# Reshaping a nanobody against an HNH domain protein

The surface this nanobody covers is a patchwork of helices, loops and a short strand, with aromatic, aliphatic and charged side chains close together. It belongs to an HNH domain-containing protein from Bacillales, and the sequence here may be just one domain of it.

Target: MRLRLSMITKHKKDYRNTSYNELDHSLGEKKIKFMDEFKLDFPRAWNIYNNINKNGKIYNVKFKNLYYNKCVYCGISTQVINSSNFEVDHFIPKAVLDLNLGYDKKHIQGIKNLVNSCTMCNRGKLDFLCNSEALYMLHPDNNQLPLIFNRKTDLSIEIKKEYDDNDVIKEFYTKLKLNNQLRRLDYLLMEMKDFCDKYEGEPIINEIQKLILKIESKRRKDY

Starting nanobody: QVQLQESGGGLVQAGGSLRLSCAASGGTFSIYAMAWFRQAPGKAREFAAGIDPIGSSTDYEDSVKGRFTISRDNAKNTMYLQMNSLKPEDTAVYYCAAQIVIASWILWDESEFDYWGKGTQVTVSS

A model of the two together, with the target as the first chain:
């Protein structure tokens, strides 16, 4: 059976990426490949969540790697926060199964609904639910989020002008605390660490590493 | 769960037009990507056209592109297929199908669709 994909967006400047590491957050094909590999190892399993959450250590690592070891919502990397501060998030919360909206357990527990999130975004989001159009737009796997959110020059995340009067998007932004000022320090750290990786061996790296240590000390105090 | 009922099939002359409808009940229509599949006599059922949950993106099999137009009206819980410039090779049973959409990336393979109508016959005479 030949697979067909609906292409939603072309590459856009993505607020989750640093200036020195341009990553493609269109994960549809990669998630298909991940599922093909998983099915070879677990041919009878229907609920991948049970195997990527904790019990399948190798598939938890592979799942985080699929997401570049970054949060799908804010872009924070394991370069900056411990991997223990990342969780597998149900994008559409399990609570919808009690609401008779047509969702079923197979789909809610399926790979399409599972994303890699930091604890701040996941704890804020919790049981966030909205109409199906907004959910379709807010899913992180298809480059829709960079159509809605932008990284300002002060390193804060903002809602783009086109969406600043959309109440559902404003609620999402607020609940996930995307406006939190500590995220600016996190992004600055990612920028500097990605710069050091890209320009390995340049003389300025020593000075940038000293600045990284100062920012990490400030982050620990504020976090 | 969602139930699907096709209508609008029938006999039409080559070069003619036909409009199929798929009425949905028993669910929230706006969570589904919708598609038309067709099965010609002696052939496998094949994808013809698909539409995302909000009507913002469509996909077509190459042999129908430009002649068929898929649309939906979420207020009426109905999907449509406008078929123009019909050819004898368009003769088939046409099935309405639905899949729950979670992510905005959609696979149009038959195995991704959990809900199916009973089909409506379209016959295009020479």
């Amino acid at each position: 059976m030949r697979l067909r994909l609906s292409m939603i967006t072309k590459h856009k400047k993505d607020y989750r990426n640093t200036s020195y590491n341009e990553l493609d957050h269109s994960l549809g094909e990669k998630k298909i490949k991940f599922m093909d590999e998983f099915k070879l190892d677990f041919p009878r399993a229907w609920n991948i969540y049970n195997n990527i959450n904790k019990n399948g250590k190798i598939y938890n690592v592979k799942f985080k790697n699929l997401y570049y070891n970054k949060c799908v919502y804010c872009g924070i990397s394991t370069q900056v926060i411990n991997s223990s501060n990342f969780e597998v998030d149900h994008f559409i919360p399990k609570a919808v199964l009690d609401l008779n909206l047509g969702y079923d357990k197979k789909h809610i527990q399926g790979i399409k609904n599972l994303v890699n999130s930091c604890t701040m975004c996941n704890r804020g989001k919790l049981d966030f639910l909205c109409n199906s159009e907004a959910l379709y737009m807010l899913h992180p796997d298809n480059n829709q989020l960079p159509l809605i959110f932008n990284r300002k020059t002060d390193l804060s995340i903002e809602i783009k002008k086109e969406y600043d009067d959309n109440d559902v998007i404003k609620e999402f932004y607020t609940k996930l605390k995307l406006n939190n000022q500590l995220r600016r320090l996190d992004y600055l750290l990612m920028e500097m660490k990605d710069f050091c990786d890209k320009y390995e061996g340049e003389p300025i790296i020593n000075e940038i590493q000293k600045l990284i240590l100062k920012i990490e000390s400030k982050r620990r105090k504020d976090y | 769960q969602v139930q699907l009922q096709e209508s609008g099939g029938g006999l039409v002359q080559a070069g003619g037009s036909l409009r199929l409808s798929c009425a949905a009940s028993g669910g929230t229509f706006s969570i589904y990507a919708m598609a038309w599949f067709r099965q010609a006599p002696g052939k496998a059922r094949e994808f013809a056209a698909g539409i995302d949950p909000i009507g913002s993106s469509t996909d077509y099999e190459d042999s129908v592109k430009g002649r068929f137009t898929i649309s939906r009206d979420n207020a009426k819980n109905t999907m449509y297929l406008q078929m123009n410039s019909l050819k004898p090779e368009d003769t088939a049973v046409y099935y309405c199908a639905a899949q729950i959409v979670i992510a905005s990336w959609i696979l149009w393979d038959e195995s991704e669709f959990d809900y199916w109508g009973k089909g409506t016959q379209v016959t295009v005479s020479s």

The structures and outcomes below come from a prediction model, and real binding could differ. Residues are numbered sequentially along each chain, not by an antibody scheme. The nanobody's binding loops are CDR1, CDR2 and CDR3. Each mutant is made from, and compared with, the best design so far, which at first is the starting nanobody.

## 1. What does I54N/S104A do?

Result: a predicted loss, so neither change is kept. In CDR2, I54 rests against target E133 and Y136, while the polar asparagine only grazes E133. In CDR3, alanine still touches target Y136 and N142, but hydrogen bonds to N142 through its backbone, having no hydroxyl. Either change could be responsible.

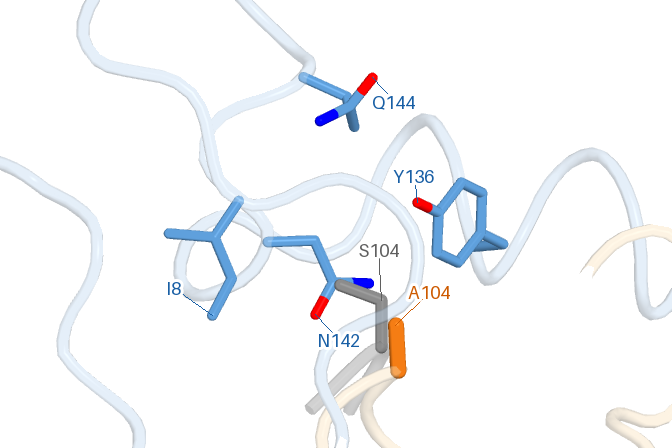
S104A beside target Y136 and N142, with the old side chain gray, the new one orange and target residues blue, as in all the close-ups. Throughout, dashed lines are the polar contacts of just the one model drawn; the text counts only contacts that most of the models share.

## 2. How does I54A/L107P fare?

Result: a large predicted loss, and both are discarded. The model cannot place this mutant with confidence. Alanine shortens the CDR2 side chain lying on target Y136, and proline constrains CDR3 where L107 meets target I32. Both are plausible costs, but they cannot be separated.

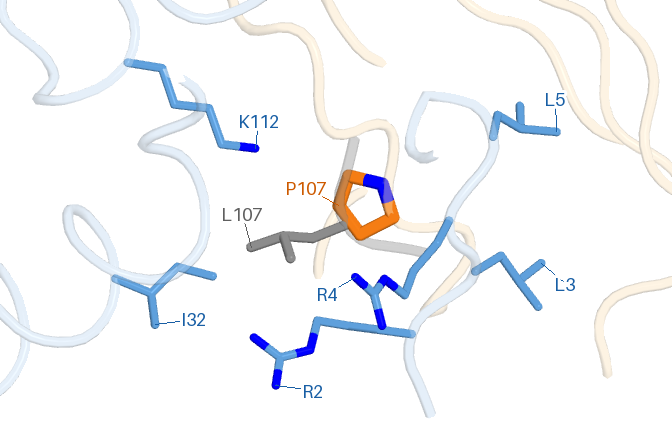
L107P with target R2, L3, R4 and I32.

## 3. What happens with W105F?

Result: this change is predicted to be severely damaging and is dropped. W105, in CDR3, lies against target G28, K31, I32 and K112. Phenylalanine is also aromatic, though smaller and unable to donate a side-chain hydrogen bond. It leaves no reliable binding pose, so there are no new contacts to explain why.

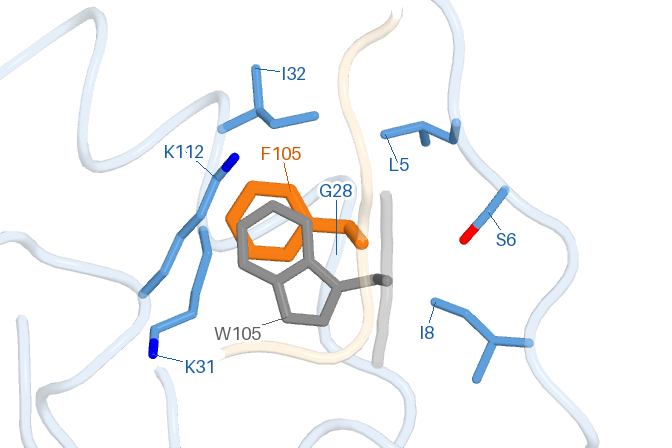
W105F among target G28, K31, I32 and K112.

## 4. What is the effect of D52N/S104R?

Result: the pair brings a large predicted loss and goes no further. D52 in CDR2 hydrogen bonds to target Y136, and S104 to target N142. The mutant removes a negative charge and adds a long, positive side chain. With its placement uncertain, neither change can be singled out.

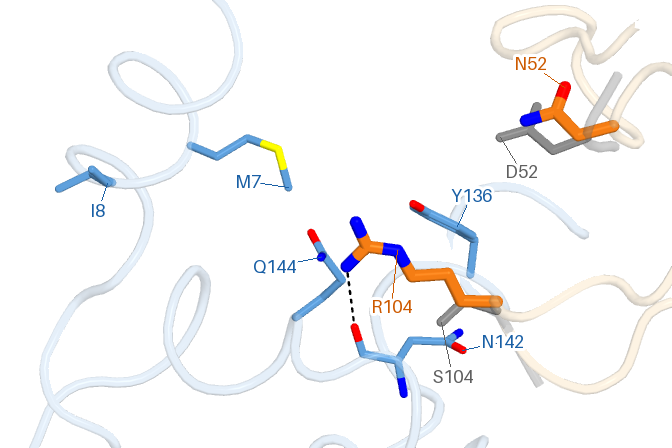
S104R and D52N near target Y136, N142 and Q144.

## 5. How does S104D compare?

Result: it is predicted to be very damaging, so serine stays. No dependable pose emerges. Serine fits against target Y136 and N142, and a short, charged carboxylate may be costly to bury there, particularly with the target's acidic D141 nearby.

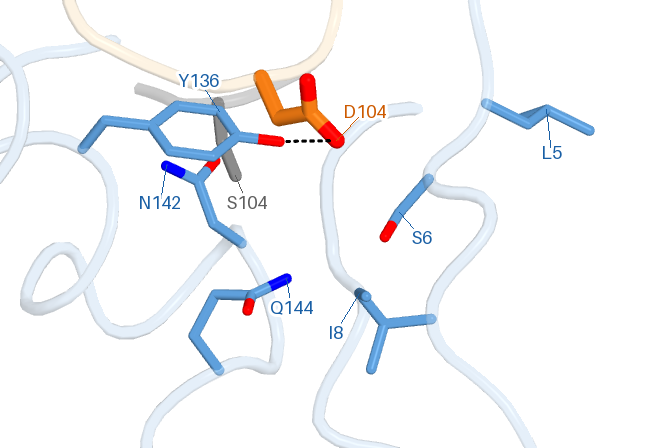
S104D next to target I8, Y136 and N142.

## 6. What comes of I31P/I54T?

Result: a predicted loss, and the pair is set aside. I31 in CDR1 touches target G102, Y103 and S132, whereas proline just brushes S132. T54 makes no lasting contact, and the hydrogen bonds from binder T28 and D52 vanish. Both isoleucines probably supply useful nonpolar surface.

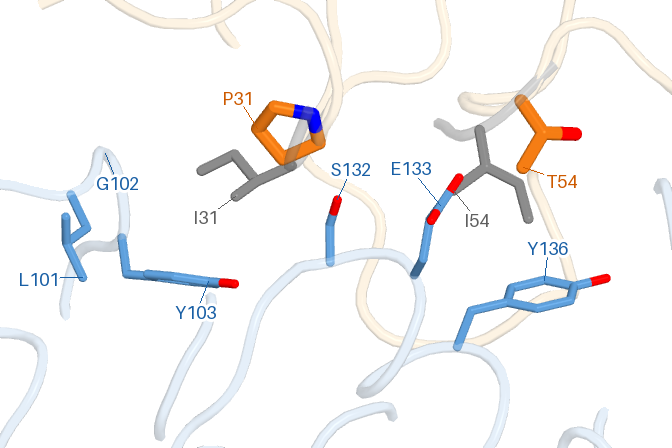
I31P and I54T with target G102, Y103, S132, E133 and Y136.

## 7. What does T28Q/Y32S do?

Result: these CDR1 changes are together predicted to be damaging and are not retained. T28 hydrogen bonds to the backbone of target L101, but glutamine only skims L101 and G102. Serine gives up Y32's faint contact with G102, and binder I31 loses G102 too. The loop appears to sit less snugly.

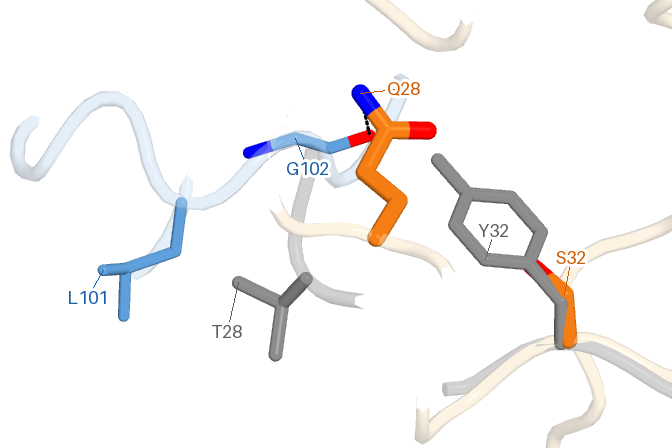
T28Q and Y32S beside target L101 and G102.

## 8. How does I31L/D109Y fare?

Result: the starting nanobody stays ahead, with a predicted loss for the mutant. L31 keeps target Y103 and S132 but misses G102, and binder T28 and D52 lose their hydrogen bonds. In CDR3, Y109 touches target M1 just as aspartate does. Isoleucine's branching may suit CDR1 better, though the tyrosine could share the blame.

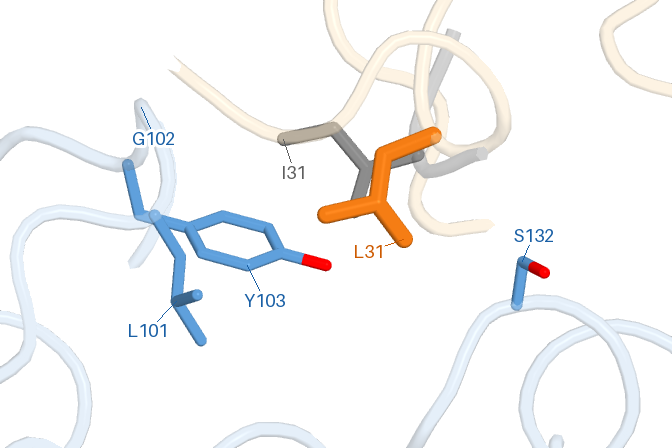
I31L with target G102, Y103 and S132.

## 9. What happens with I100Y/W105Q?

Result: a large predicted loss, and neither is adopted. The model finds no convincing arrangement for the complex. I100 in CDR3 nestles against target Y103 and H107, where tyrosine may be too bulky. Glutamine simultaneously replaces the broad ring of W105 with a neutral amide, so the cause is unresolved.

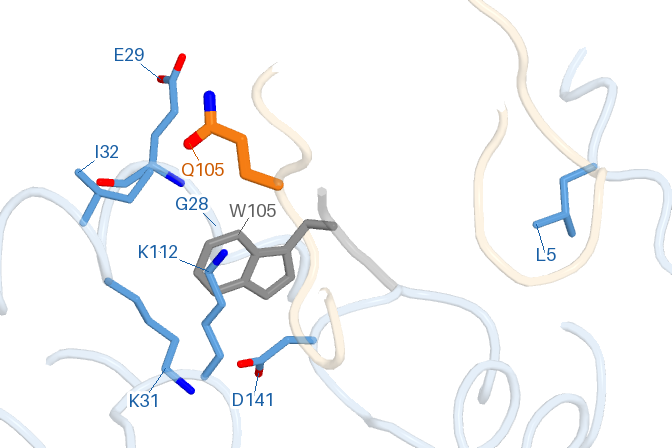
W105Q near target G28, K31, I32 and K112.

## 10. What is the effect of D52V/D109L?

Result: exchanging these two acids for nonpolar residues is predicted to be damaging, so both aspartates remain. Valine cannot make D52's hydrogen bond to target Y136, and neighboring P53 also leaves that ring. L109 still reaches only target M1. Binder contacts with target L101 and G102 disappear as well, suggesting a wider shift.

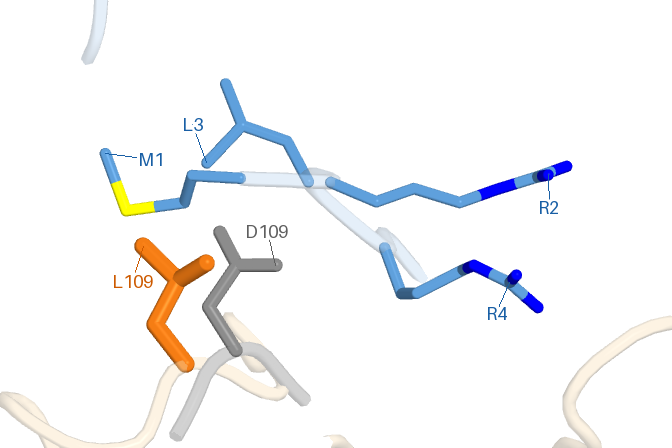
D109L beside target M1, R2, L3 and R4.

## 11. How does S57Y/S104V compare?

Result: a predicted loss, and the mutant is left behind. Y57 in CDR2 gains packing against target S6 and M7. V104 also reaches both while keeping target Y136 and N142. However, binder D52 and P53 come away from Y136, and the new contacts apparently do not make up for that.

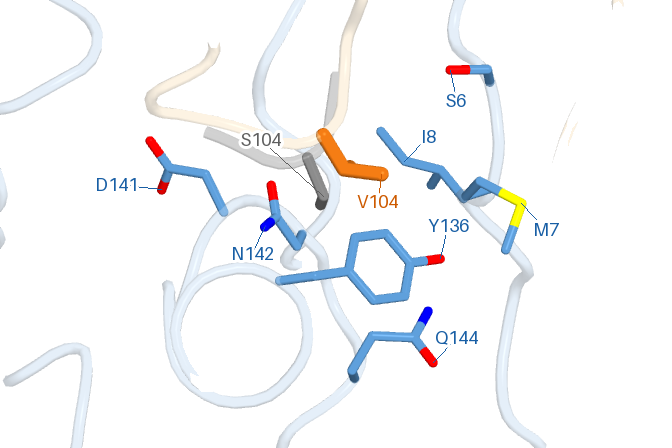
S104V among target S6, M7, Y136 and N142.

## 12. What comes of D109R?

Result: the charge reversal is predicted to be damaging and is not carried forward. Arginine keeps target M1, adds L3 and forms a salt bridge with target D36, while binder D62 pairs with target R2. Against this, D52 loses its hold on target Y136. The contacts alone do not clearly explain the outcome.

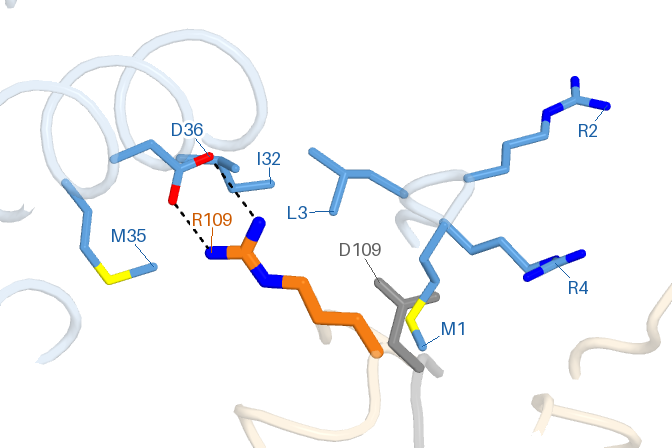
D109R with target M1, L3 and D36.

## 13. What does W105D do?

Result: a predicted gain, making this the best design so far. Aspartate gives up target K31 and I32, keeps G28 and K112, and adds a backbone hydrogen bond to K112. A negative charge plausibly suits this lysine-rich patch. That would fit the poor showing of the uncharged phenylalanine and glutamine, although glutamine came with a second change.

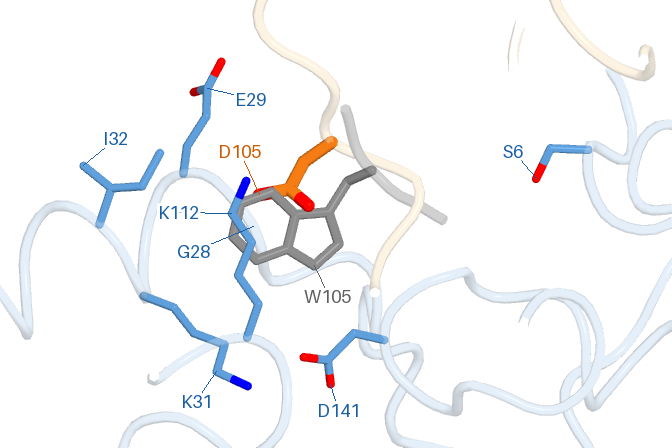
W105D among target G28, K31, I32 and K112.

## 14. How does T28K/S104R fare?

Result: on top of W105D, the pair is predicted to be advantageous, and both are kept. K28 lies against target L101, with a hydrogen bond between their backbones. R104 trades bonds to target N142 for one to Q144 and leans on Y136, while binder D105 leaves target G28.

Neither change can take sole credit. S104R also appears in mutant 4, a large predicted loss, so its effect may depend on the binder's residues at 52, 105 or 28.

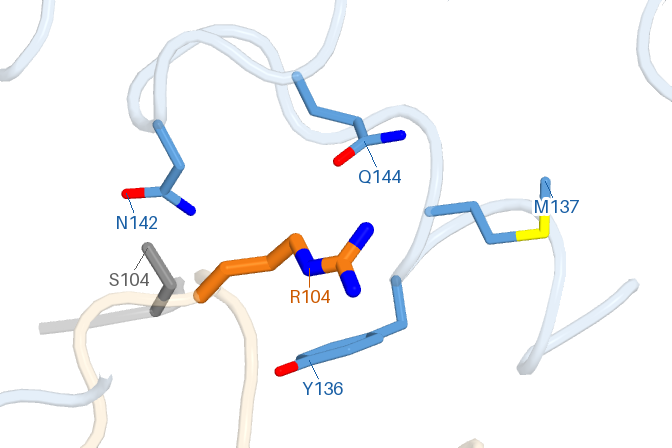
S104R beside target Y136, N142 and Q144.

## 15. What happens with A103V/R104M?

Result: a predicted gain, and both CDR3 changes join the best design so far. Alanine touches only target H139, while valine also reaches K112 and D141. Methionine gives up target Q144, stays on Y136 and restores a backbone hydrogen bond to N142. Binder S30 and V101 gain backbone bonds to target S132 and Y136, respectively.

Closer nonpolar packing may outweigh what is lost, including D52's hydrogen bond to target Y136 and a salt bridge from D105 to target K112. The share of each change is unknown.

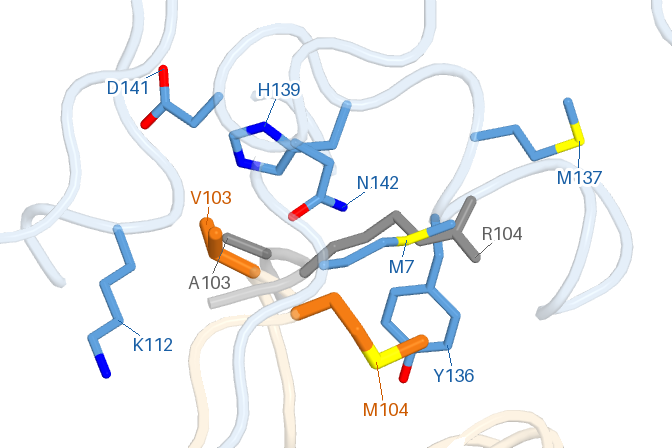
R104M and A103V with target K112, Y136, H139, D141 and N142.

## The design as a whole

The best design overall carries T28K/A103V/S104M/W105D. It is a large predicted gain over the start, with a confidently modelled interface.

Final nanobody: QVQLQESGGGLVQAGGSLRLSCAASGGKFSIYAMAWFRQAPGKAREFAAGIDPIGSSTDYEDSVKGRFTISRDNAKNTMYLQMNSLKPEDTAVYYCAAQIVIVMDILWDESEFDYWGKGTQVTVSS

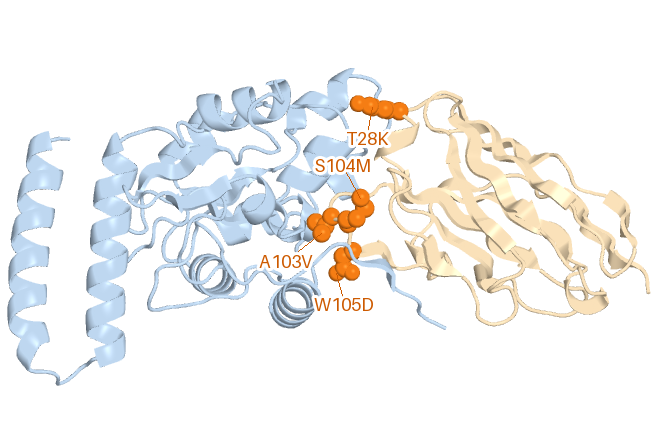
The final complex, with the target pale blue, the binder pale orange and the side chains that differ from the start as orange spheres.

## What does this target want from a binder?

The predictions favor nonpolar side chains around target Y136, supplied by binder P53, I54, V101 and M104. Beside them, binder I100 and I102 cover target Y103 and H107, with I102 also reaching I92, K112 and N113. V103 fills the space by target H139 and D141.

At binder position 105 they favor aspartate, the only change to give a predicted gain by itself. Its basic partner varies, and in the final model it is target R4. In CDR1, the preferred arrangement has K28 along target L101, S30 hydrogen bonding to S132, and I31 against G102 and Y103.

The predictions argue against aspartate at binder position 104, phenylalanine at 105 and arginine at 109, each tested alone in the starting nanobody. Replacing I31 or I54 also looks risky, though that evidence comes from paired changes. Extra contacts near the target's N-terminus bring no predicted gain in the mutants that loosen CDR2's hold on target Y136, so keeping that ring well covered looks the better priority.